Mutations in a minibinder against a TNFR-Cys domain-containing protein

The surface that the binder covered was a patchwork of short strands and loops, where methionine, leucine and proline side chains lay among charged groups and stretches of open backbone. It belonged to our target, a TNFR-Cys domain-containing protein from Percomorphaceae. Every structure and every verdict on binding here was computed, not measured.

The target had this sequence: MMKPLYLAILLGVVGALANKGSRCLSGKFTSGGECCKQCQPGEGVIKECGVTQTVCAPCVDSETFSENFSHTERCQRCTQCTGLMRMETPCTDANDAICACNYGYYLNSLTQRCEHCTRCPEGHGMLMSCEMERDTVCEECTMDTYSDQESSREPCMPCSTCEESATVQECSPVSDTVCEGVYLMMHLFTES

The starting design, a helical minibinder of 81 residues, had this one: MEKTEEEKEEEKRLIEKQRKPLEEIKNEFMEKMSDEELEKEKEQFNERADEMHDKGSMEGQVKYAMLADLIDEVLYEREQQ

Predicted starting complex, target first:
């Protein structure tokens, strides 16, 4: 068992060797040995560190940006969202613009273009909706379901049942069930 | 609302019928959809499962319930990464 004094000396020595001085975050020094300054987000380098210290200047909001702490990064021009793209996140002095496809379009990752969300034809319904980077997923309607319109949003709907009347027309993938009361009444009034 | 033995047997048959097609969809979920997108689709599948149940379509109810469960499986696997 170590004596208390010996343990206290070891802790003191370790503390002294673990210097509390700040680290040089840039990892580079001026000719005079001073740690190179890093420009903060929203500012860019206009003179690199070397004989003299790094010189930073503000970027121009909505025109240029710099996103990182850096002793080398200059202000860069904001991305312009054009064509079928809209600006989802505006450019600031500290971040670039983020573009997204206009509503009704999705970004096809294979072509890198905005493409129209697919509309499911009659007899097919939406299984998964169109999202920013994924087209509509359509499925064929089963005998228990139908879709009677072209839509990117309507799923296959469950077929109706005729509880107290005869079935005039059976459900199909493109058309709901037609029950006797509705069909017969419409025919009687229109043909007479 | 306790299921009868006959209803349990039919449910098992429908689950087995749906298993192979759903395995193919799992890969699409893993490769193409974010966690937020998956949670949104799970809510939609649960709503459609309820609608199918209310209309008496056991096959439809099983299909959408399995799709919702598949999303939970994908989200769990991602969390373990």
């Amino acid at each position: 068992m170590m004596k208390p004094l010996y343990l206290a000396i070891l802790l003191g020595v370790v503390g002294a060797l673990a210097n509390k001085g700040s680290r040089c975050l840039s990892g580079k020094f001026t000719s005079g040995g001073e740690c190179c300054k890093q420009c903060q987000p929203g500012e860019g380098v206009i003179k690199e560190c070397g004989v003299t210290q790094t010189v930073c200047a503000p970027c121009v909001d909505s025109e240029t940006f710099s996103e990182n702490f850096s002793h080398t990064e200059r202000c860069q021009r904001c991305t312009q969202c054009t064509g079928l793209m809209r600006m989802e996140t505006p450019c600031t002095d500290a971040n670039d613009a983020i573009c997204a496809c206009n509503y009704g379009y999705y970004l096809n990752s294979l072509t890198q273009r905005c493409e129209h969300c697919t509309r499911c034809p009659e007899g097919h319904g939406m299984l998964m909706s169109c999202e920013m980077e994924r087209d509509t997923v359509c499925e064929e309607c089963t005998m228990d379901t139908y879709s009677d319109q072209e839509s990117s949003r309507e799923p296959c709907m469950p077929c109706s049942t005729c509880e107290e009347s005869a079935t005039v027309q059976e459900c199909s993938p493109v058309s709901d069930t037609v029950c006797e009361g509705v069909y017969l009444m419409m025919h009687l009034f229109t043909e007479s | 609302m306790e299921k009868t033995e006959e209803e349990k047997e039919e449910e098992k048959r429908l689950i087995e019928k749906q298993r192979k097609p759903l395995e193919e969809i799992k890969n699409e979920f893993m490769e193409k959809m974010s966690d937020e997108e998956l949670e949104k689709e799970k809510e939609q599948f649960n709503e459609r499962a309820d609608e199918m149940h209310d209309k008496g379509s056991m096959e439809g109810q099983v299909k959408y319930a399995m799709l919702a469960d598949l999303i939970d499986e994908v989200l769990y696997e991602r969390e373990q990464q």

Each mutant was made from the best design so far, which we will call the template, and was compared with it. All mutations were in the binder.

Given R48T, the model expected diminished binding. The mutation replaced a long, positive arginine in helix 2 with a short, branched threonine, which generally suits a helix less well. Neither design could be placed reliably on the target, so no contact explained the drop. The starting design remained the template.

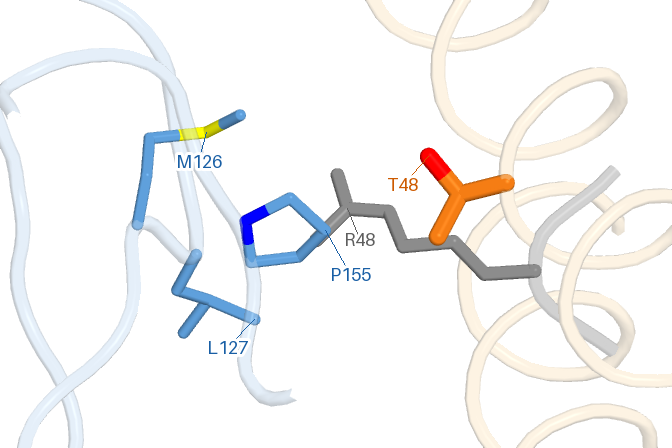
R48T is shown with the old side chain in gray, the new one in orange, and target residues Met126, Leu127 and Pro155 in blue. Only one of the repeated predictions is pictured each time, with dashes for its possible hydrogen bonds; the text follows the consensus of the predictions, so the two can differ.

Computationally, the binder carrying E51D+L67R bound less favorably than the template. One mutation shortened an acidic side chain in helix 2, and the other put a charge in place of a hydrophobic leucine in helix 3. The binding geometry was uncertain before and after, and neither mutation could be blamed alone. Both were dropped.

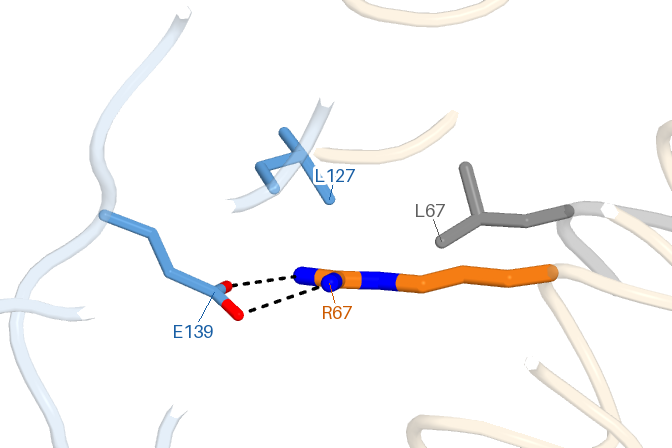
L67R is shown with target residues Leu127 and Glu139.

The K40R+F45L mutant, set against the template, was a weaker predicted binder. Both positions lay in helix 2, where residue 40 kept its positive charge and residue 45 traded an aromatic ring for a smaller side chain. Without a dependable picture of either complex, the cause stayed open, and the pair was set aside.

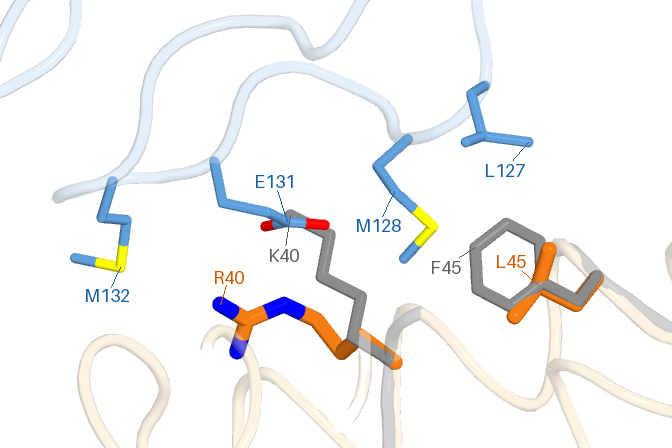
K40R+F45L is shown with target residues Leu127, Met128, Glu131 and Met132, with the old binder laid onto the new pose.

In the M52L+L67M mutant, predicted recognition of the target was poorer. A flexible methionine in helix 2 and a branched leucine in helix 3 exchanged identities, changing shape while staying hydrophobic. Neither design settled convincingly on the target, so the contacts offered no explanation, and the template stood.

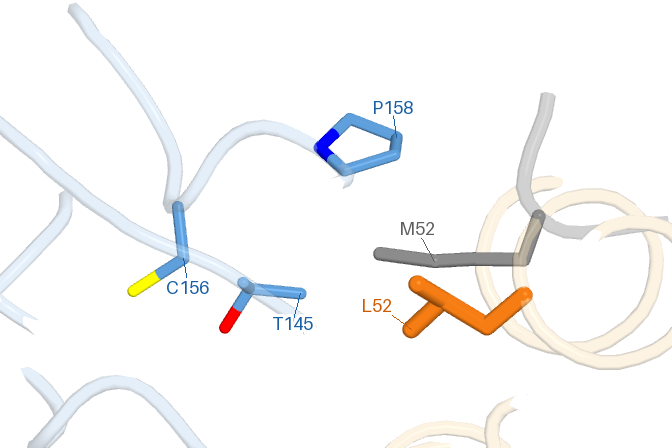
M52L is shown with target residues Thr145, Cys156 and Pro158.

Given K40N+K55I, binding was expected to weaken. Helix 2 gave up two lysines, one to a neutral amide and one to a branched hydrocarbon. Losing positive charge might have mattered against a surface bearing acidic residues, but with no trustworthy placement of either design, that was only a guess. The mutations were not kept.

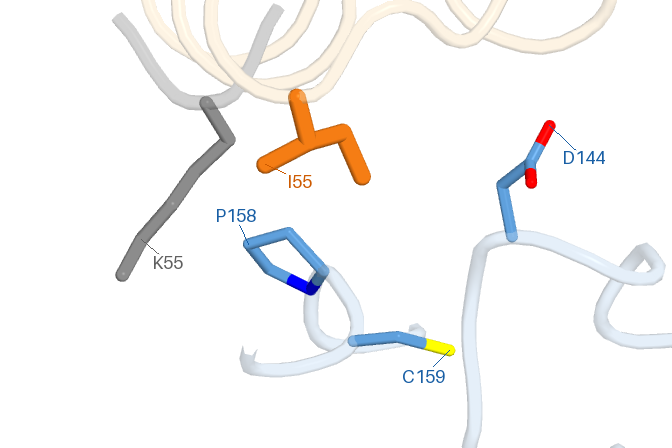
K55I is shown with target residues Asp144, Pro158 and Cys159.

Computationally, the binder carrying K40R+Y64F bound more favorably than the template, and it took up a well-defined position on the target. Arg40, in binder helix 2, formed a salt bridge with the target's loop residue Glu131. Phe64, in binder helix 3, lacked the old tyrosine's hydroxyl and only grazed the target's Leu127. The salt bridge looked the likelier contributor, although this mutant could not separate the two changes. It became the template.

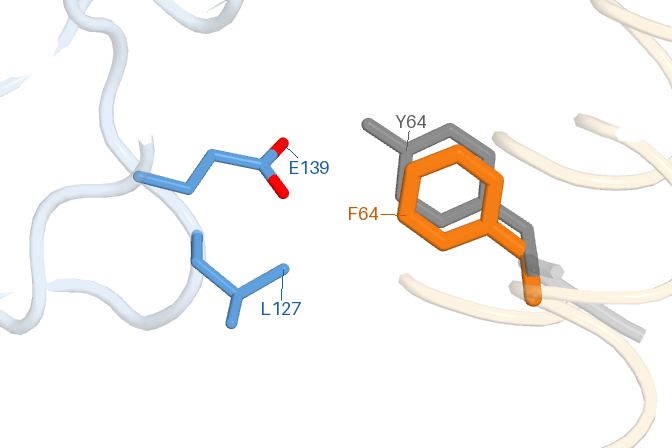
Y64F is shown with target residues Leu127 and Glu139.

The E41L+E59R mutant, set against that template, was predicted to be a far weaker binder, and it no longer had a clear position on the target. In helix 2, the binder's Glu41 had rested against target Met128, hydrogen-bonded to both the backbone and side chain of Ser129, and formed a salt bridge with Arg134, despite the like charge of Glu131 nearby. Leucine could make none of those polar bonds. The binder's Glu59, in helix 3, had merely brushed target Met143. Losing Glu41 was therefore the more plausible cause, though the charge reversal at 59 could have contributed. Both mutations were discarded.

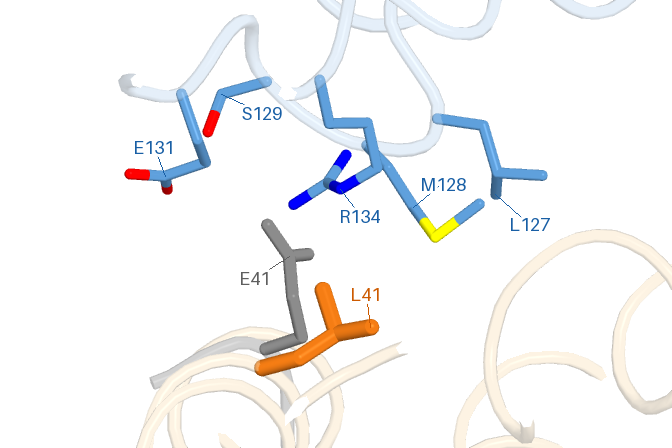
E41L is shown with target residues Leu127, Met128, Ser129, Glu131 and Arg134.

In the Q61Y mutant, modelled recognition of the target was intact. Neither the glutamine nor the larger tyrosine at this helix 3 position made a lasting contact with the target, so the added ring presumably had nothing to work with. The template kept Gln61.

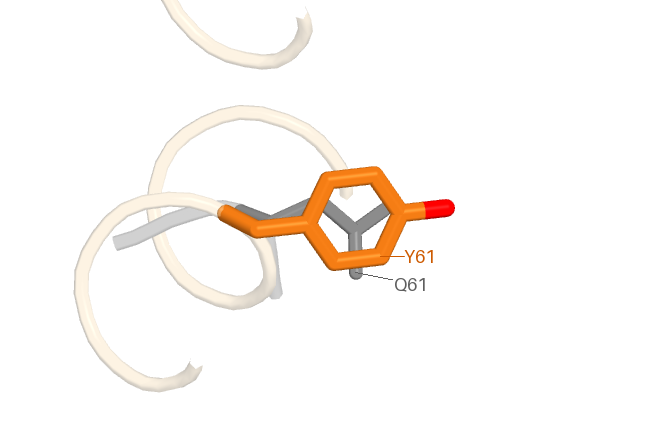
Q61Y is shown, with no target residue close enough to be drawn.

Given R40K, the model expected greatly diminished binding. The salt bridge from helix 2 to target Glu131 was gone, along with any reliable placement of the binder. Because Phe64 was still present, this mutant isolated the importance of Arg40 in the template. Lysine carries the same charge, so arginine's advantage probably came from its longer reach and its flat guanidinium group, which can offer a carboxylate two hydrogen bonds at once. Arg40 stayed.

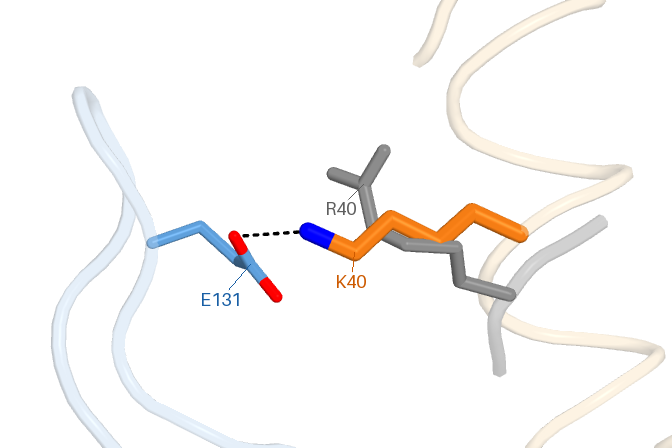
R40K is shown with target residue Glu131.

Computationally, the binder carrying F29I compared favorably with the template. In helix 1, isoleucine lay against the same target strand residues as phenylalanine had, Met128 and Val137, while elsewhere the binder's Met33 lost its contact with target Arg134. Those contacts did not explain the gain, though a less bulky side chain may have fitted more comfortably. F29I was carried forward.

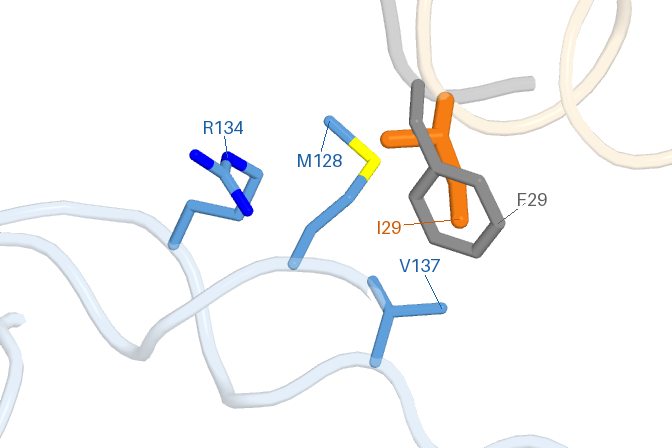
F29I is shown with target residues Met128, Arg134 and Val137.

The I29V+M52Q mutant, set against the template, was a roughly equivalent binder in the prediction. Valine, one carbon smaller than isoleucine, still reached target Met128 and Val137. In helix 2, the binder's Met52 had leaned on target Pro158, whereas the polar glutamine found no consistent partner. Either that contact mattered little or the two changes offset each other. The template was unchanged.

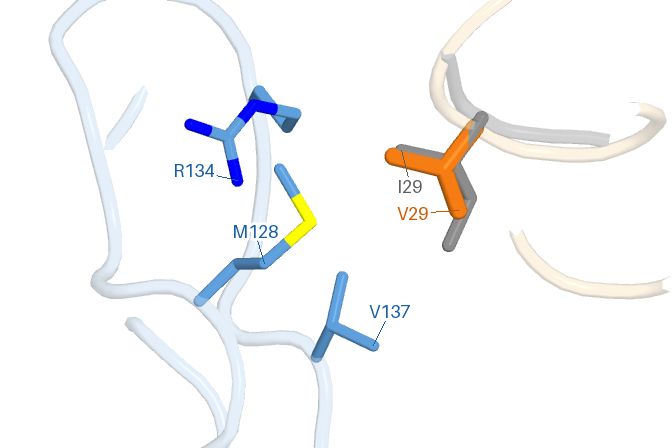
I29V is shown with target residues Met128, Arg134 and Val137.

In the I29Q mutant, predicted recognition was about as good as before. Glutamine sat against target Met128 and Val137 just as isoleucine had, despite its polar tip. This suggested that position 29 did not strictly need a hydrocarbon, and that the earlier gain had more to do with removing the ring. The template retained Ile29.

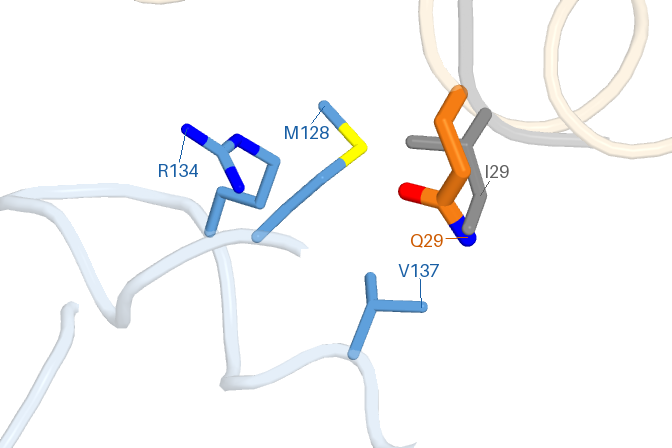
I29Q is shown with target residues Met128, Arg134 and Val137.

Given S57N, the model expected improved binding. In the binder's loop between helices 2 and 3, serine had scarcely reached target Asp144. Asparagine formed hydrogen bonds to the backbone of both Met143 and Asp144 in that target loop. Its amide extends farther than a serine hydroxyl and has separate donor and acceptor groups, which probably suited the exposed backbone. This mutant became the template.

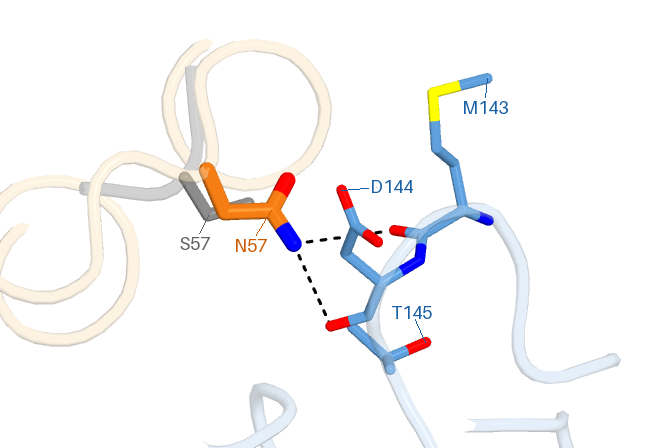
S57N is shown with target residues Met143, Asp144 and Thr145.

Computationally, the binder carrying E59W+F64Y bound better than the template. Both mutations were in helix 3. Glu59 had only skimmed target Thr142 and Met143, whereas tryptophan laid its broad ring against Met143. Phe64 had made glancing contact with target Leu127 and Glu139, and the restored tyrosine added equally light touches on Pro155 and Cys156.

Other parts of the interface shifted too. Binder Met33 regained target Arg134, binder Glu37 came against target Glu131, and binder Glu41 picked up a hydrogen bond to the backbone of target Ser129. This comparison alone could not assign the credit, and both mutations entered the template.

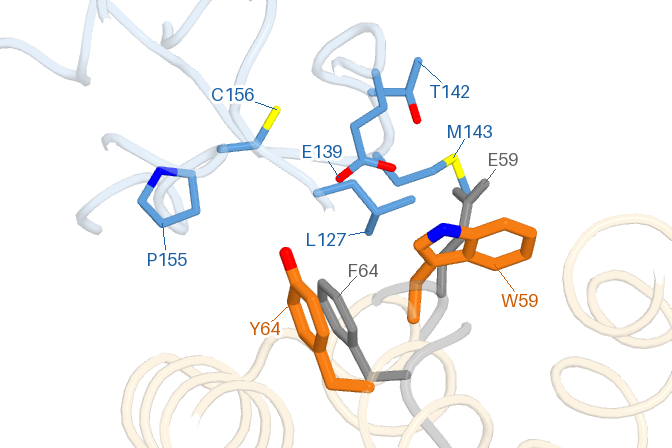
E59W+F64Y is shown with target residues Leu127, Glu139, Thr142, Met143, Pro155 and Cys156.

The R40P mutant, set against the template, was a weaker predicted binder. Proline made no persistent contact where arginine had paired with target Glu131, and the binder's Glu37 lost its contact with that same residue. Proline also lacks the backbone hydrogen that helps hold a helix together, so it may have disturbed helix 2. The arginine was kept.

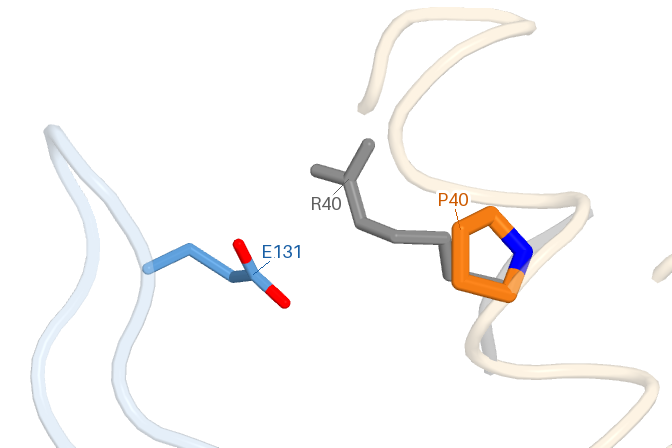
R40P is shown with target residue Glu131.

In the M52F+W59E mutant, computed recognition of the target was essentially unchanged. Phenylalanine in helix 2 covered target Thr145 and Pro158 as methionine had, while glutamate in helix 3 gave up the tryptophan's contact with target Met143. Position 52 apparently had room for a ring, but the pair offered no advantage and was not adopted.

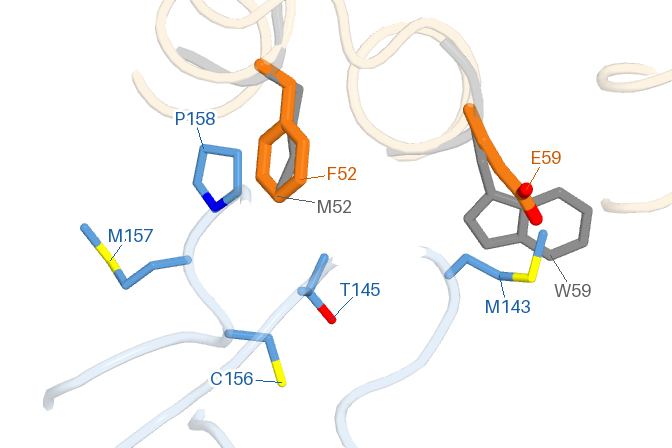
M52F+W59E is shown with target residues Met143, Thr145, Cys156, Met157 and Pro158.

Given W59E alone, the model expected binding to be about unaltered. The contact with target Met143 again disappeared, this time with no second mutation to compensate. Trp59 therefore seemed dispensable, which pointed to Tyr64 as the likelier source of the gain from E59W+F64Y, although its light contacts did not fully explain why. The template stayed as it was.

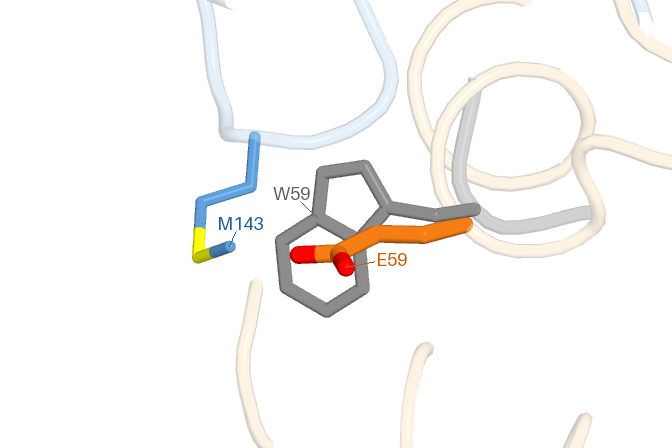
W59E is shown with target residue Met143.

The best design overall was thus the template reached with E59W+F64Y. It differed from the start by F29I+K40R+S57N+E59W, since position 64 had returned to tyrosine. It was predicted to bind far better than the starting design, and its interface was modelled with confidence.

This was its sequence: MEKTEEEKEEEKRLIEKQRKPLEEIKNEIMEKMSDEELEREKEQFNERADEMHDKGNMWGQVKYAMLADLIDEVLYEREQQ

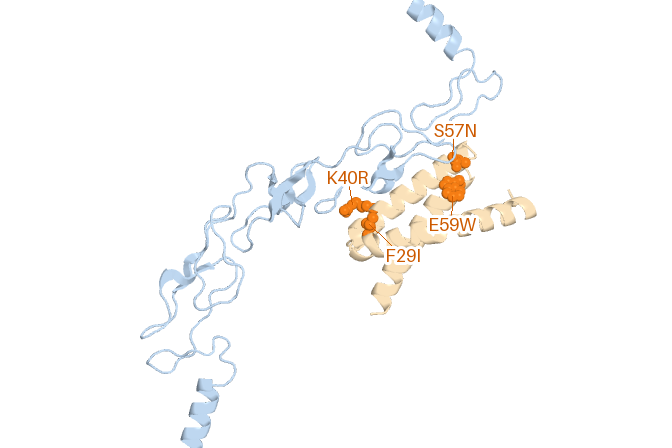
The whole final complex is shown with the target in pale blue, the binder in pale orange, and the side chains that differ from the start as orange spheres.

So what did this target want from a binder? The predictions favored a polar anchor on helix 2, with arginine at 40 for target Glu131 and, on less direct evidence, glutamate at 41 for target Ser129 and Arg134. They also favored asparagine at 57 to bond with the backbone of target Met143 and Asp144, and a medium-sized side chain at 29, such as isoleucine or glutamine, against target Met128 and Val137. Tyrosine appeared preferable at 64 once those were in place.

Around them, in the final model, binder Met33 and Phe45 covered target Met128 and Leu127 respectively, binder Arg48 bonded to the backbone of target Met126 and Leu127, and binder Lys63 paired with target Glu139. The binder's Glu51, Met52 and Lys55 gathered around target Pro158. Most of these contacts were never tested singly, while positions 52, 59 and 61 showed room for variation.

The predictions argued against lysine or proline at 40, phenylalanine at 29 and, in the starting design, threonine at 48, and they cast doubt on a hydrophobic replacement for Glu41. Above all, they favored side chains with the reach and shape to meet particular polar groups on the target, since at position 40 a matching charge alone was not enough.